Scientist: How does this starting minibinder sit on its target, a DUF192 domain-containing protein?

Target: MKLINKTKKKVISTKVIVRKKRYEIVLGLLLHKTRNYYIYDYLKWNKFGKKDAMLFKVRSKSGVHTWFMSFPISVFFLKGMKVVEKVKLMPFETYKPKDSYDCFVELDASKVNEINIGDKLEFR

Starting binder: GKHSPKELEKLLKIQAEALQKLNPDEPISLEAIYQGLKNIAKKHGDYGRFVLSSFVDAAEVHLEDDDEDDDDEDKEFMKELKEVRDSGKKVLAQ

Folding the sequences together gives this model.
């Protein structure tokens, strides 16, 4: 699955992982990074690569957290595939969006400027 | 973001210690995660207690969400999450 910025006509990610079930949303990267459980590898936690994204298909009224993240991330909140808010988060943080949204996407922190508020996105 | 780079590295190492006993060949267990967090909270003073408190805060975020559409498997997971959140709060209150 690809993430496309339709407004900028640019492919942002080619490796989108979708999270929909409650346990998938809570556990995030832990579900697919079993080697990250070893202490000698944990501090080298696999970062989001330049092609990676995680899409959370859930309304969260309470916000977002970076539990289990060992690196900073960029988060884009969507309503009708339009970006309504973006934030960069460090590990051990929580963030509550100011407005309603219907899903959000997480990418590496370096991607924060590749997507602007008001941009239209597509997942295909 | 109030942590210096050195403090953040220390917190991440302590979090890694809490997770080191997870078996990569088994499904993720919230109880196993919590027992690791409880151990580091006792062992590493305020830094360990912060890592546990960060988990409790994250659990609160998820427990505040509407669960109307959760299936039976997710309902059981969220019940377990509530139990470990409550247990962590008791440890932090000590």
């Amino acid at each position: 699955m690809k993430l496309i910025n339709k407004t900028k006509k640019k492919v942002i990610s080619t490796k989108v992982i979708v999270r929909k079930k409650r346990y998938e949303i809570v556990l995030g990267l832990l579900l697919h990074k079993t080697r990250n459980y070893y202490i000698y590898d944990y501090l080298k936690w696999n970062k989001f690569g330049k092609k990676d994204a995680m899409l959370f298909k859930v309304r969260s009224k309470s916000g977002v957290h970076t539990w289990f993240m060992s690196f900073p991330i960029s988060v884009f909140f969507l309503k009708g595939m339009k970006v309504v808010e973006k934030v960069k988060l460090m590990p051990f943080e929580t963030y509550k969006p100011k407005d309603s949204y219907d899903c959000f996407v997480e990418l590496d922190a370096s991607k924060v400027n590749e997507i602007n508020i008001g941009d239209k996105l597509e997942f295909r | 973001g109030k942590h210096s780079p050195k403090e953040l590295e220390k917190l991440l190492k302590i979090q890694a210690e809490a997770l080191q006993k997870l078996n990569p060949d088994e499904p993720i267990s919230l109880e196993a995660i919590y027992q690791g967090l409880k151990n580091i909270a006792k062992k590493h003073g305020d830094y360990g207690r912060f890592v546990l408190s960060s988990f409790v805060d994250a659990a609160e975020v998820h427990l505040e969400d509407d669960d109307e559409d959760d299936d039976d498997e997710d309902k059981e997971f969220m019940k377990e999450l509530k139990e470990v959140r409550d247990s962590g709060k008791k440890v932090l209150a000590q």

Colleague: All structures and binding effects here are computed, not measured. The binder's first and third helices cover a patch around target Trp67, Phe68 and Phe92. Its acidic loop and fourth helix meet target Lys21, Arg22 and the nonpolar residues just beyond.

Scientist: Binder Leu12 touches target Leu43, Ser70 and Phe92, while Gln15 contacts Tyr42, Phe68 and Phe92. Does L12I+Q15K bring stronger binding?

Colleague: Yes, stronger binding is predicted, making this the best design so far. Ile12 loses target Phe92, but Lys15 hydrogen-bonds to Ser70 and the Trp67 and Met69 backbone. Its long, amine-tipped chain probably suits those oxygens, though neither mutation is tested alone.

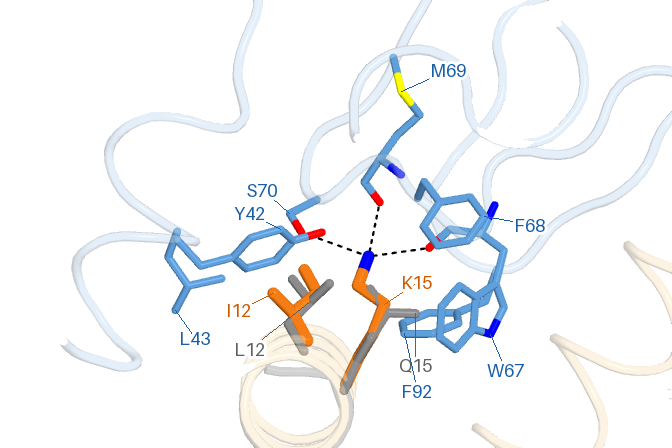
Q15K and L12I near target Trp67, Met69, Ser70 and Phe92, with old side chains gray, new ones orange and target residues blue. These views use one predicted model apiece and draw its polar contacts as dashes; only those that persist from model to model count as bonds in the text.

Scientist: Building on that, binder Asp65 hydrogen-bonds to target Ser60 and Ser62, and Asp74 to the Arg22 and Tyr23 backbone. Does D65E+D74N bind more tightly?

Colleague: No, less tightly in the prediction. The bonds to target Ser60 and the Arg22 backbone disappear. Removing a charge beside this basic stretch may contribute.

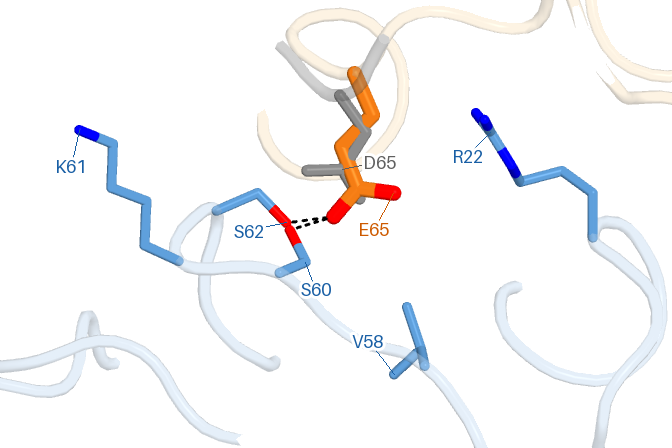
D65E near target Arg22, Ser60 and Ser62.

Scientist: Binder Val51 contacts target Trp67 and Phe92, and Met78 touches Arg22. What's the outcome of V51L+M78D?

Colleague: A large predicted reduction. Asp78 forms a salt bridge with target Arg22, but the pose shifts, and binder Leu51 and Lys15 lose Trp67. The new bridge apparently cannot compensate.

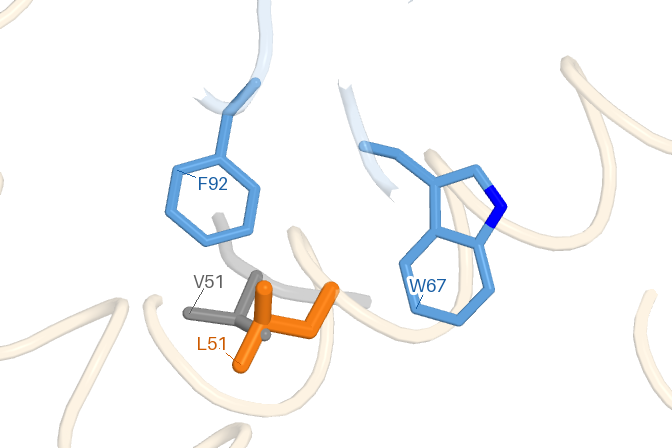
V51L beside target Trp67 and Phe92.

Scientist: Binder Lys13 grazes target Leu43, and Asp71 pairs with Lys21. Does K13L+D71W strengthen binding?

Colleague: No, predicted binding weakens. Leu13 adds little, Trp71 finds no lasting contact, and salt bridges to target Lys21 and Arg22 vanish, suggesting that the loop's charge matters.

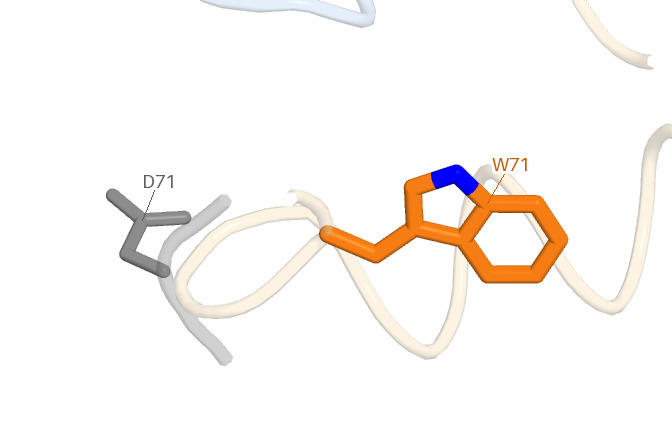
D71W, with the old binder laid onto the new pose and no target residue close enough to draw.

Scientist: Binder Phe55 rests against target Trp67. Does F55Y bind more tightly?

Colleague: No, it is predicted to bind far less tightly, and its placement is too uncertain to read contacts from. The added hydroxyl may not fit this nonpolar spot.

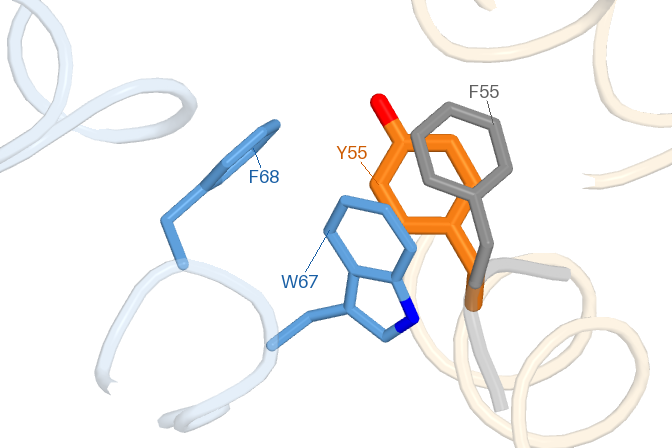
F55Y laid onto the earlier design's pose, near target Trp67 and Phe68.

Scientist: Binder Asp70 pairs with target Arg22, and Phe77 covers Tyr23, Val26 and Leu27. What comes of D70M+F77M?

Colleague: A predicted reduction. Met70 only brushes target Arg22, and Met77 misses Leu27. Losing either the charge or the broad ring could explain it.

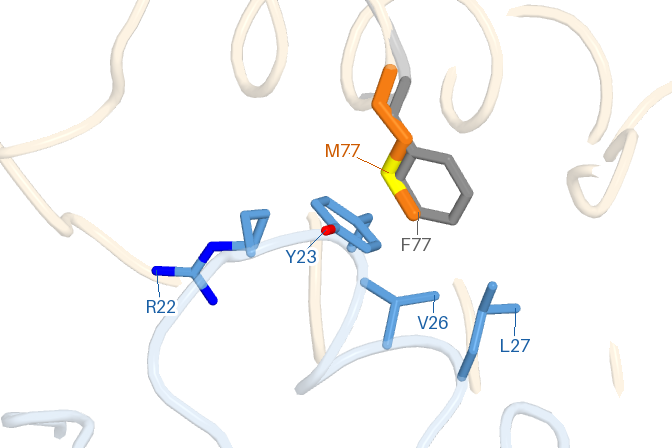
F77M beside target Tyr23, Val26 and Leu27.

Scientist: Binder Leu11 touches target Phe92, and Lys15 bonds to Trp67, Met69 and Ser70. Does L11W+K15Y give stronger binding?

Colleague: No, modelled binding weakens sharply. Both rings touch target Phe92, but the lysine's hydrogen bonds are gone. Aromatic packing seems a poor substitute, although Trp11 may share the blame.

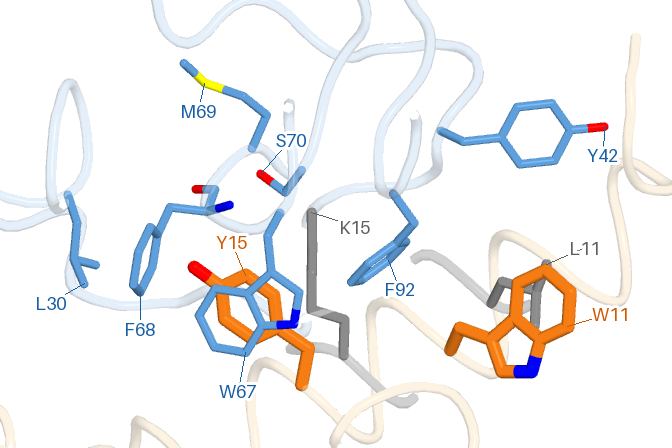
K15Y and L11W near target Trp67, Phe68 and Phe92.

Scientist: Binder Leu19 meets target Tyr42 and Trp67, and Ile28 meets Leu27 and Leu30. Is L19F+I28M a tighter binder?

Colleague: No, a much weaker one is predicted. Phe19 reaches more of the target, but Met28 loses Leu27 and binder Lys15 loses Ser70. The larger ring may disturb neighboring contacts.

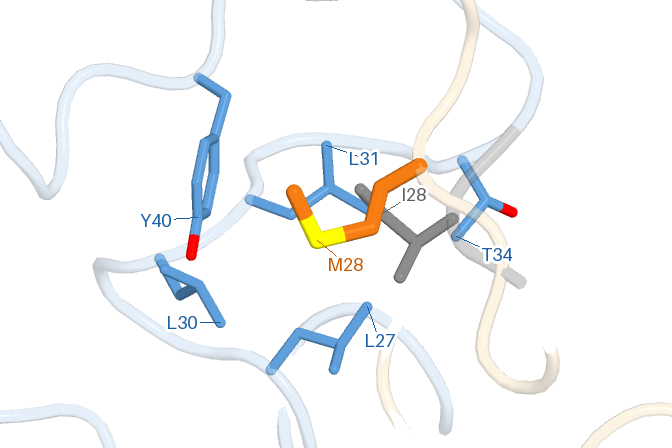
I28M near target Leu27 and Leu30.

Scientist: Binder Leu22 only grazes target Leu30. What's the outcome of L22I?

Colleague: No meaningful predicted shift, so it isn't kept. Ile22 brushes target Ile39 instead, which suggests a peripheral position.

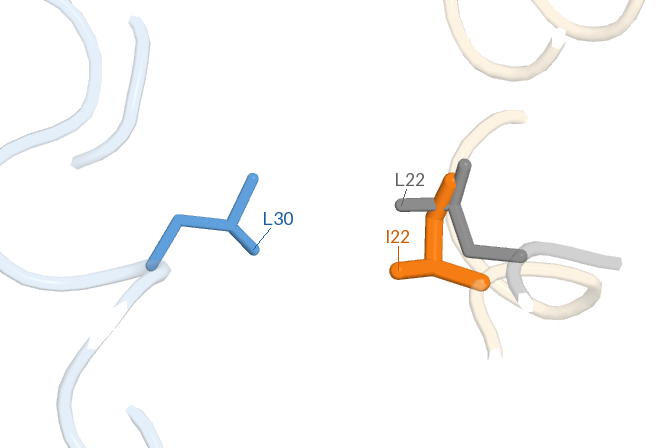
L22I near target Leu30.

Scientist: Binder Ala16 touches target Tyr42 and Leu43, and Asp69 pairs with Arg59. Does A16K+D69E strengthen binding?

Colleague: No, predicted binding roughly matches the best design so far, which stays. Lys16 bonds to the target's Leu43 backbone while Glu69 loses the salt bridge, perhaps an even trade.

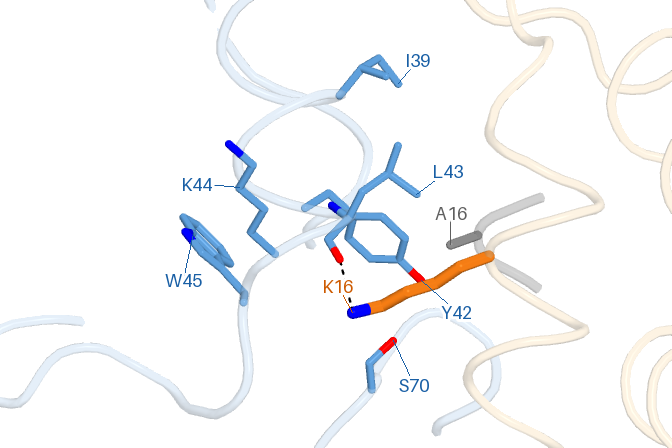
A16K beside target Tyr42 and Leu43.

Scientist: Binder His62 contacts target Ile25 and Val26 and hydrogen-bonds to His65. Does H62D bind more tightly?

Colleague: Yes, more tightly in the prediction, and it becomes the best design so far. Asp62 keeps target Val26 and the His65 bond, while binder Ala58 gains Trp67 and Asp65 pairs with Arg22. A smaller, acidic residue may seat the helix better near this basic region.

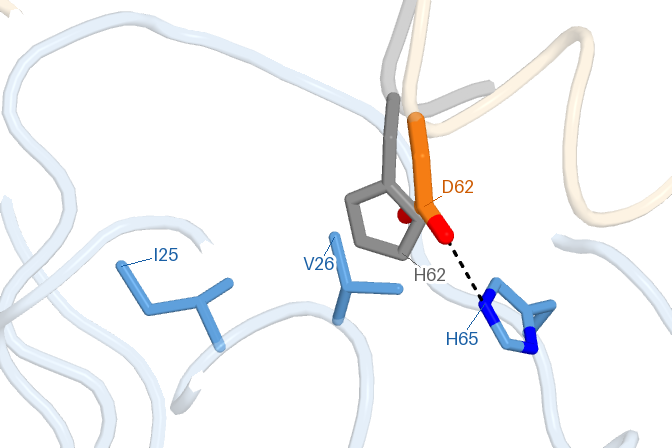
H62D beside target Ile25, Val26 and His65.

Scientist: With that included, binder Val51 still contacts target Trp67 and Phe92, and Asp65 engages Arg22 and Ser62. What does V51L+D65V do?

Colleague: Little changes in the prediction, and it isn't kept. Leu51 retains its backbone bond to target Trp67, and Val65 lies against Arg22. Leucine can therefore be tolerated, hinting that M78D caused the earlier drop, though the background differs.

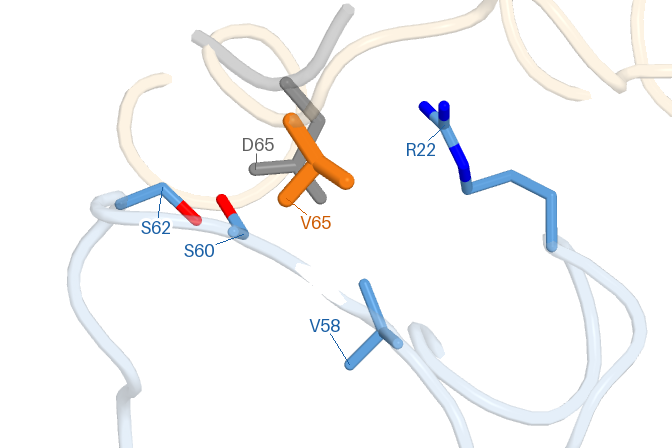
D65V near target Arg22 and Ser62.

Scientist: Binder Asp57 skims target Thr94, and Asp67 skims Arg22. Does D57E+D67A bring stronger binding?

Colleague: No, computed binding is about level, so neither is adopted. Glu57 reaches target Thr94 and Ala67 makes no lasting contact. Both positions look marginal.

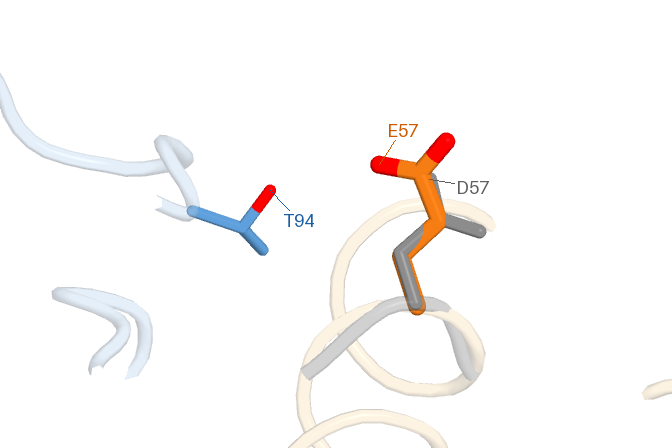
D57E beside target Thr94.

Scientist: Binder Ile12 touches target Leu43 and Ser70, and Asp65 holds Arg22 and Ser62. Does I12H+D65Y bind more tightly?

Colleague: No, about as tightly by prediction, and it isn't carried forward. His12 adds target Pro91 and Phe92, and Tyr65 bonds to Tyr101 and the Gly63 backbone. Lost salt bridges to Arg22 and Lys96 may offset those gains.

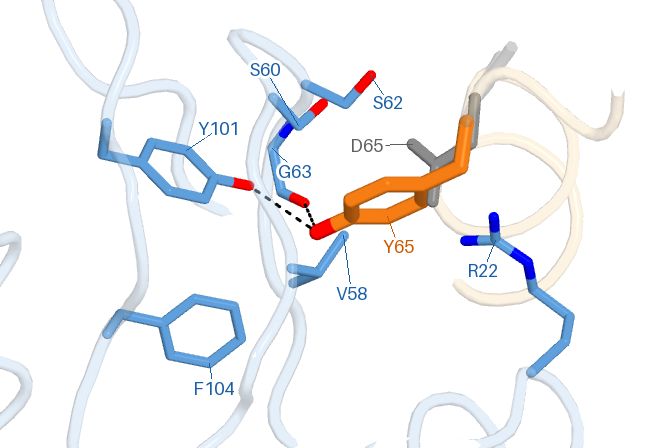
D65Y among target Arg22, Ser62, Gly63 and Tyr101.

Scientist: Binder Gln20 grazes target Tyr40, while Ser54 hydrogen-bonds to Trp67 and touches Phe92. What's the outcome of Q20I+S54D?

Colleague: A predicted reduction. Ile20 reaches target Ile39, but Asp54 sits against Trp67 and Phe92 without the hydrogen bond. Putting a charge between those rings is probably costly.

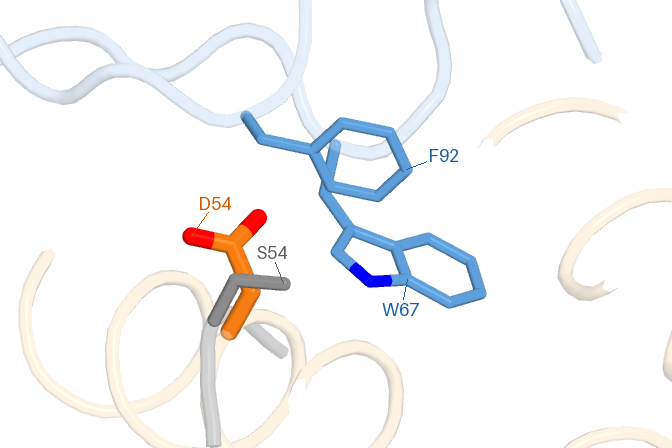
S54D beside target Trp67 and Phe92.

Scientist: Binder Leu19 contacts target Tyr42 and Trp67, and Pro24 touches Tyr38. Does L19Q+P24R strengthen binding?

Colleague: No, predicted binding falls steeply. Arg24 keeps target Tyr38, but Gln19 hardly touches its neighbors. With phenylalanine also faring poorly, position 19 seems to need both leucine's size and its nonpolar character, though both mutants carry a second mutation.

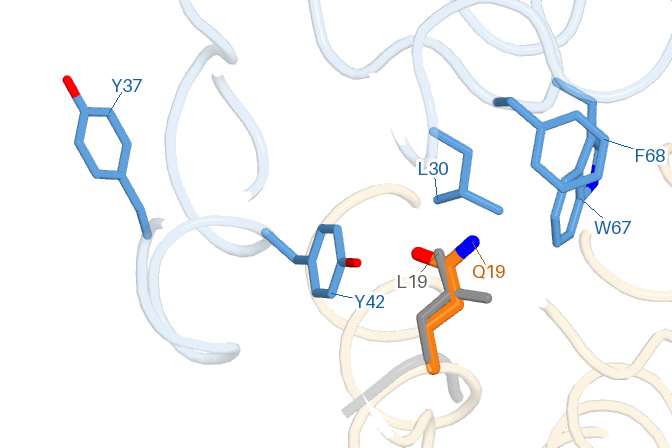
L19Q near target Tyr42, Trp67 and Phe68.

Scientist: Binder Leu8 touches target Pro91 and Phe92, and Ala58 touches His65 and Trp67. Does L8I+A58G bind more tightly?

Colleague: No, less tightly in the model. Ile8 trades target Phe92 for Met90, and Gly58 loses Trp67. Glycine may also loosen the helix.

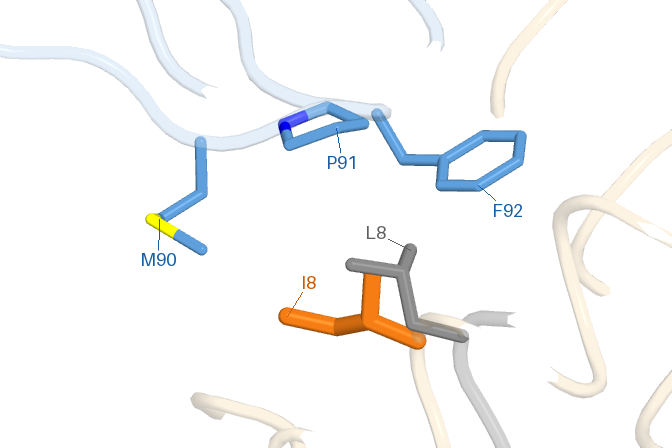
L8I near target Met90, Pro91 and Phe92.

Scientist: Binder Pro24 rests on target Tyr38, and Asp70 pairs with Arg22. What comes of P24A+D70E?

Colleague: No meaningful predicted shift, so it isn't kept. Ala24 touches target Tyr37 instead, and Glu70 preserves the salt bridge, suggesting that either acid serves.

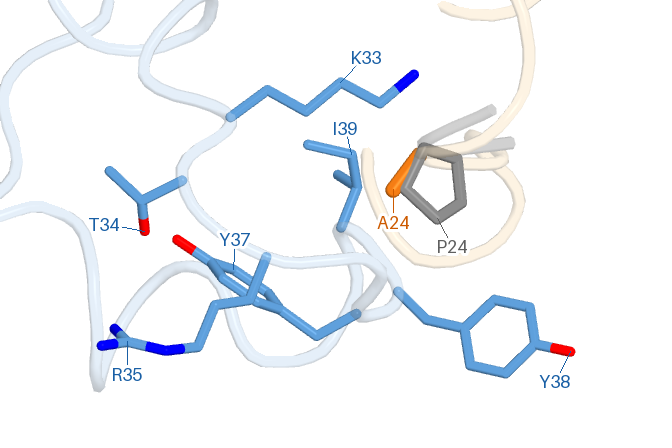
P24A near target Tyr37 and Tyr38.

Scientist: Which design is best overall?

Colleague: The one carrying L12I+Q15K+H62D, predicted to bind far better than the start, with a confidently modelled interface.

Final binder: GKHSPKELEKLIKIKAEALQKLNPDEPISLEAIYQGLKNIAKKHGDYGRFVLSSFVDAAEVDLEDDDEDDDDEDKEFMKELKEVRDSGKKVLAQ

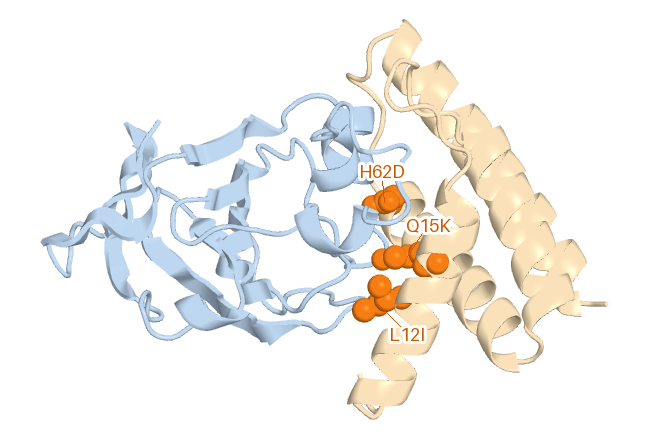
The final complex, with the target pale blue, the binder pale orange and side chains that differ from the start as orange spheres.

Scientist: So what does this target want from a binder?

Colleague: The predictions favor a snug, mostly nonpolar surface around target Trp67, Phe68 and Phe92, including binder Leu8, Leu19, Phe55 and Ala58, with polar bonds from Lys15 and Ser54. They also favor binder Asp62 beside target His65, Phe77 over Tyr23, Val26 and Leu27, and acids at binder positions 70, 71 and 74 facing target Lys21 and Arg22. Binder positions 12, 22, 57 and 65 look more forgiving.

They disfavor tyrosine at binder position 55. Less certainly, since the mutations come in pairs, they disfavor rings at 15 or 19, glutamine at 19, aspartate at 54 or 78, and glycine at 58. Extra contacts seem to offer little when they displace well-placed hydrogen bonds or salt bridges.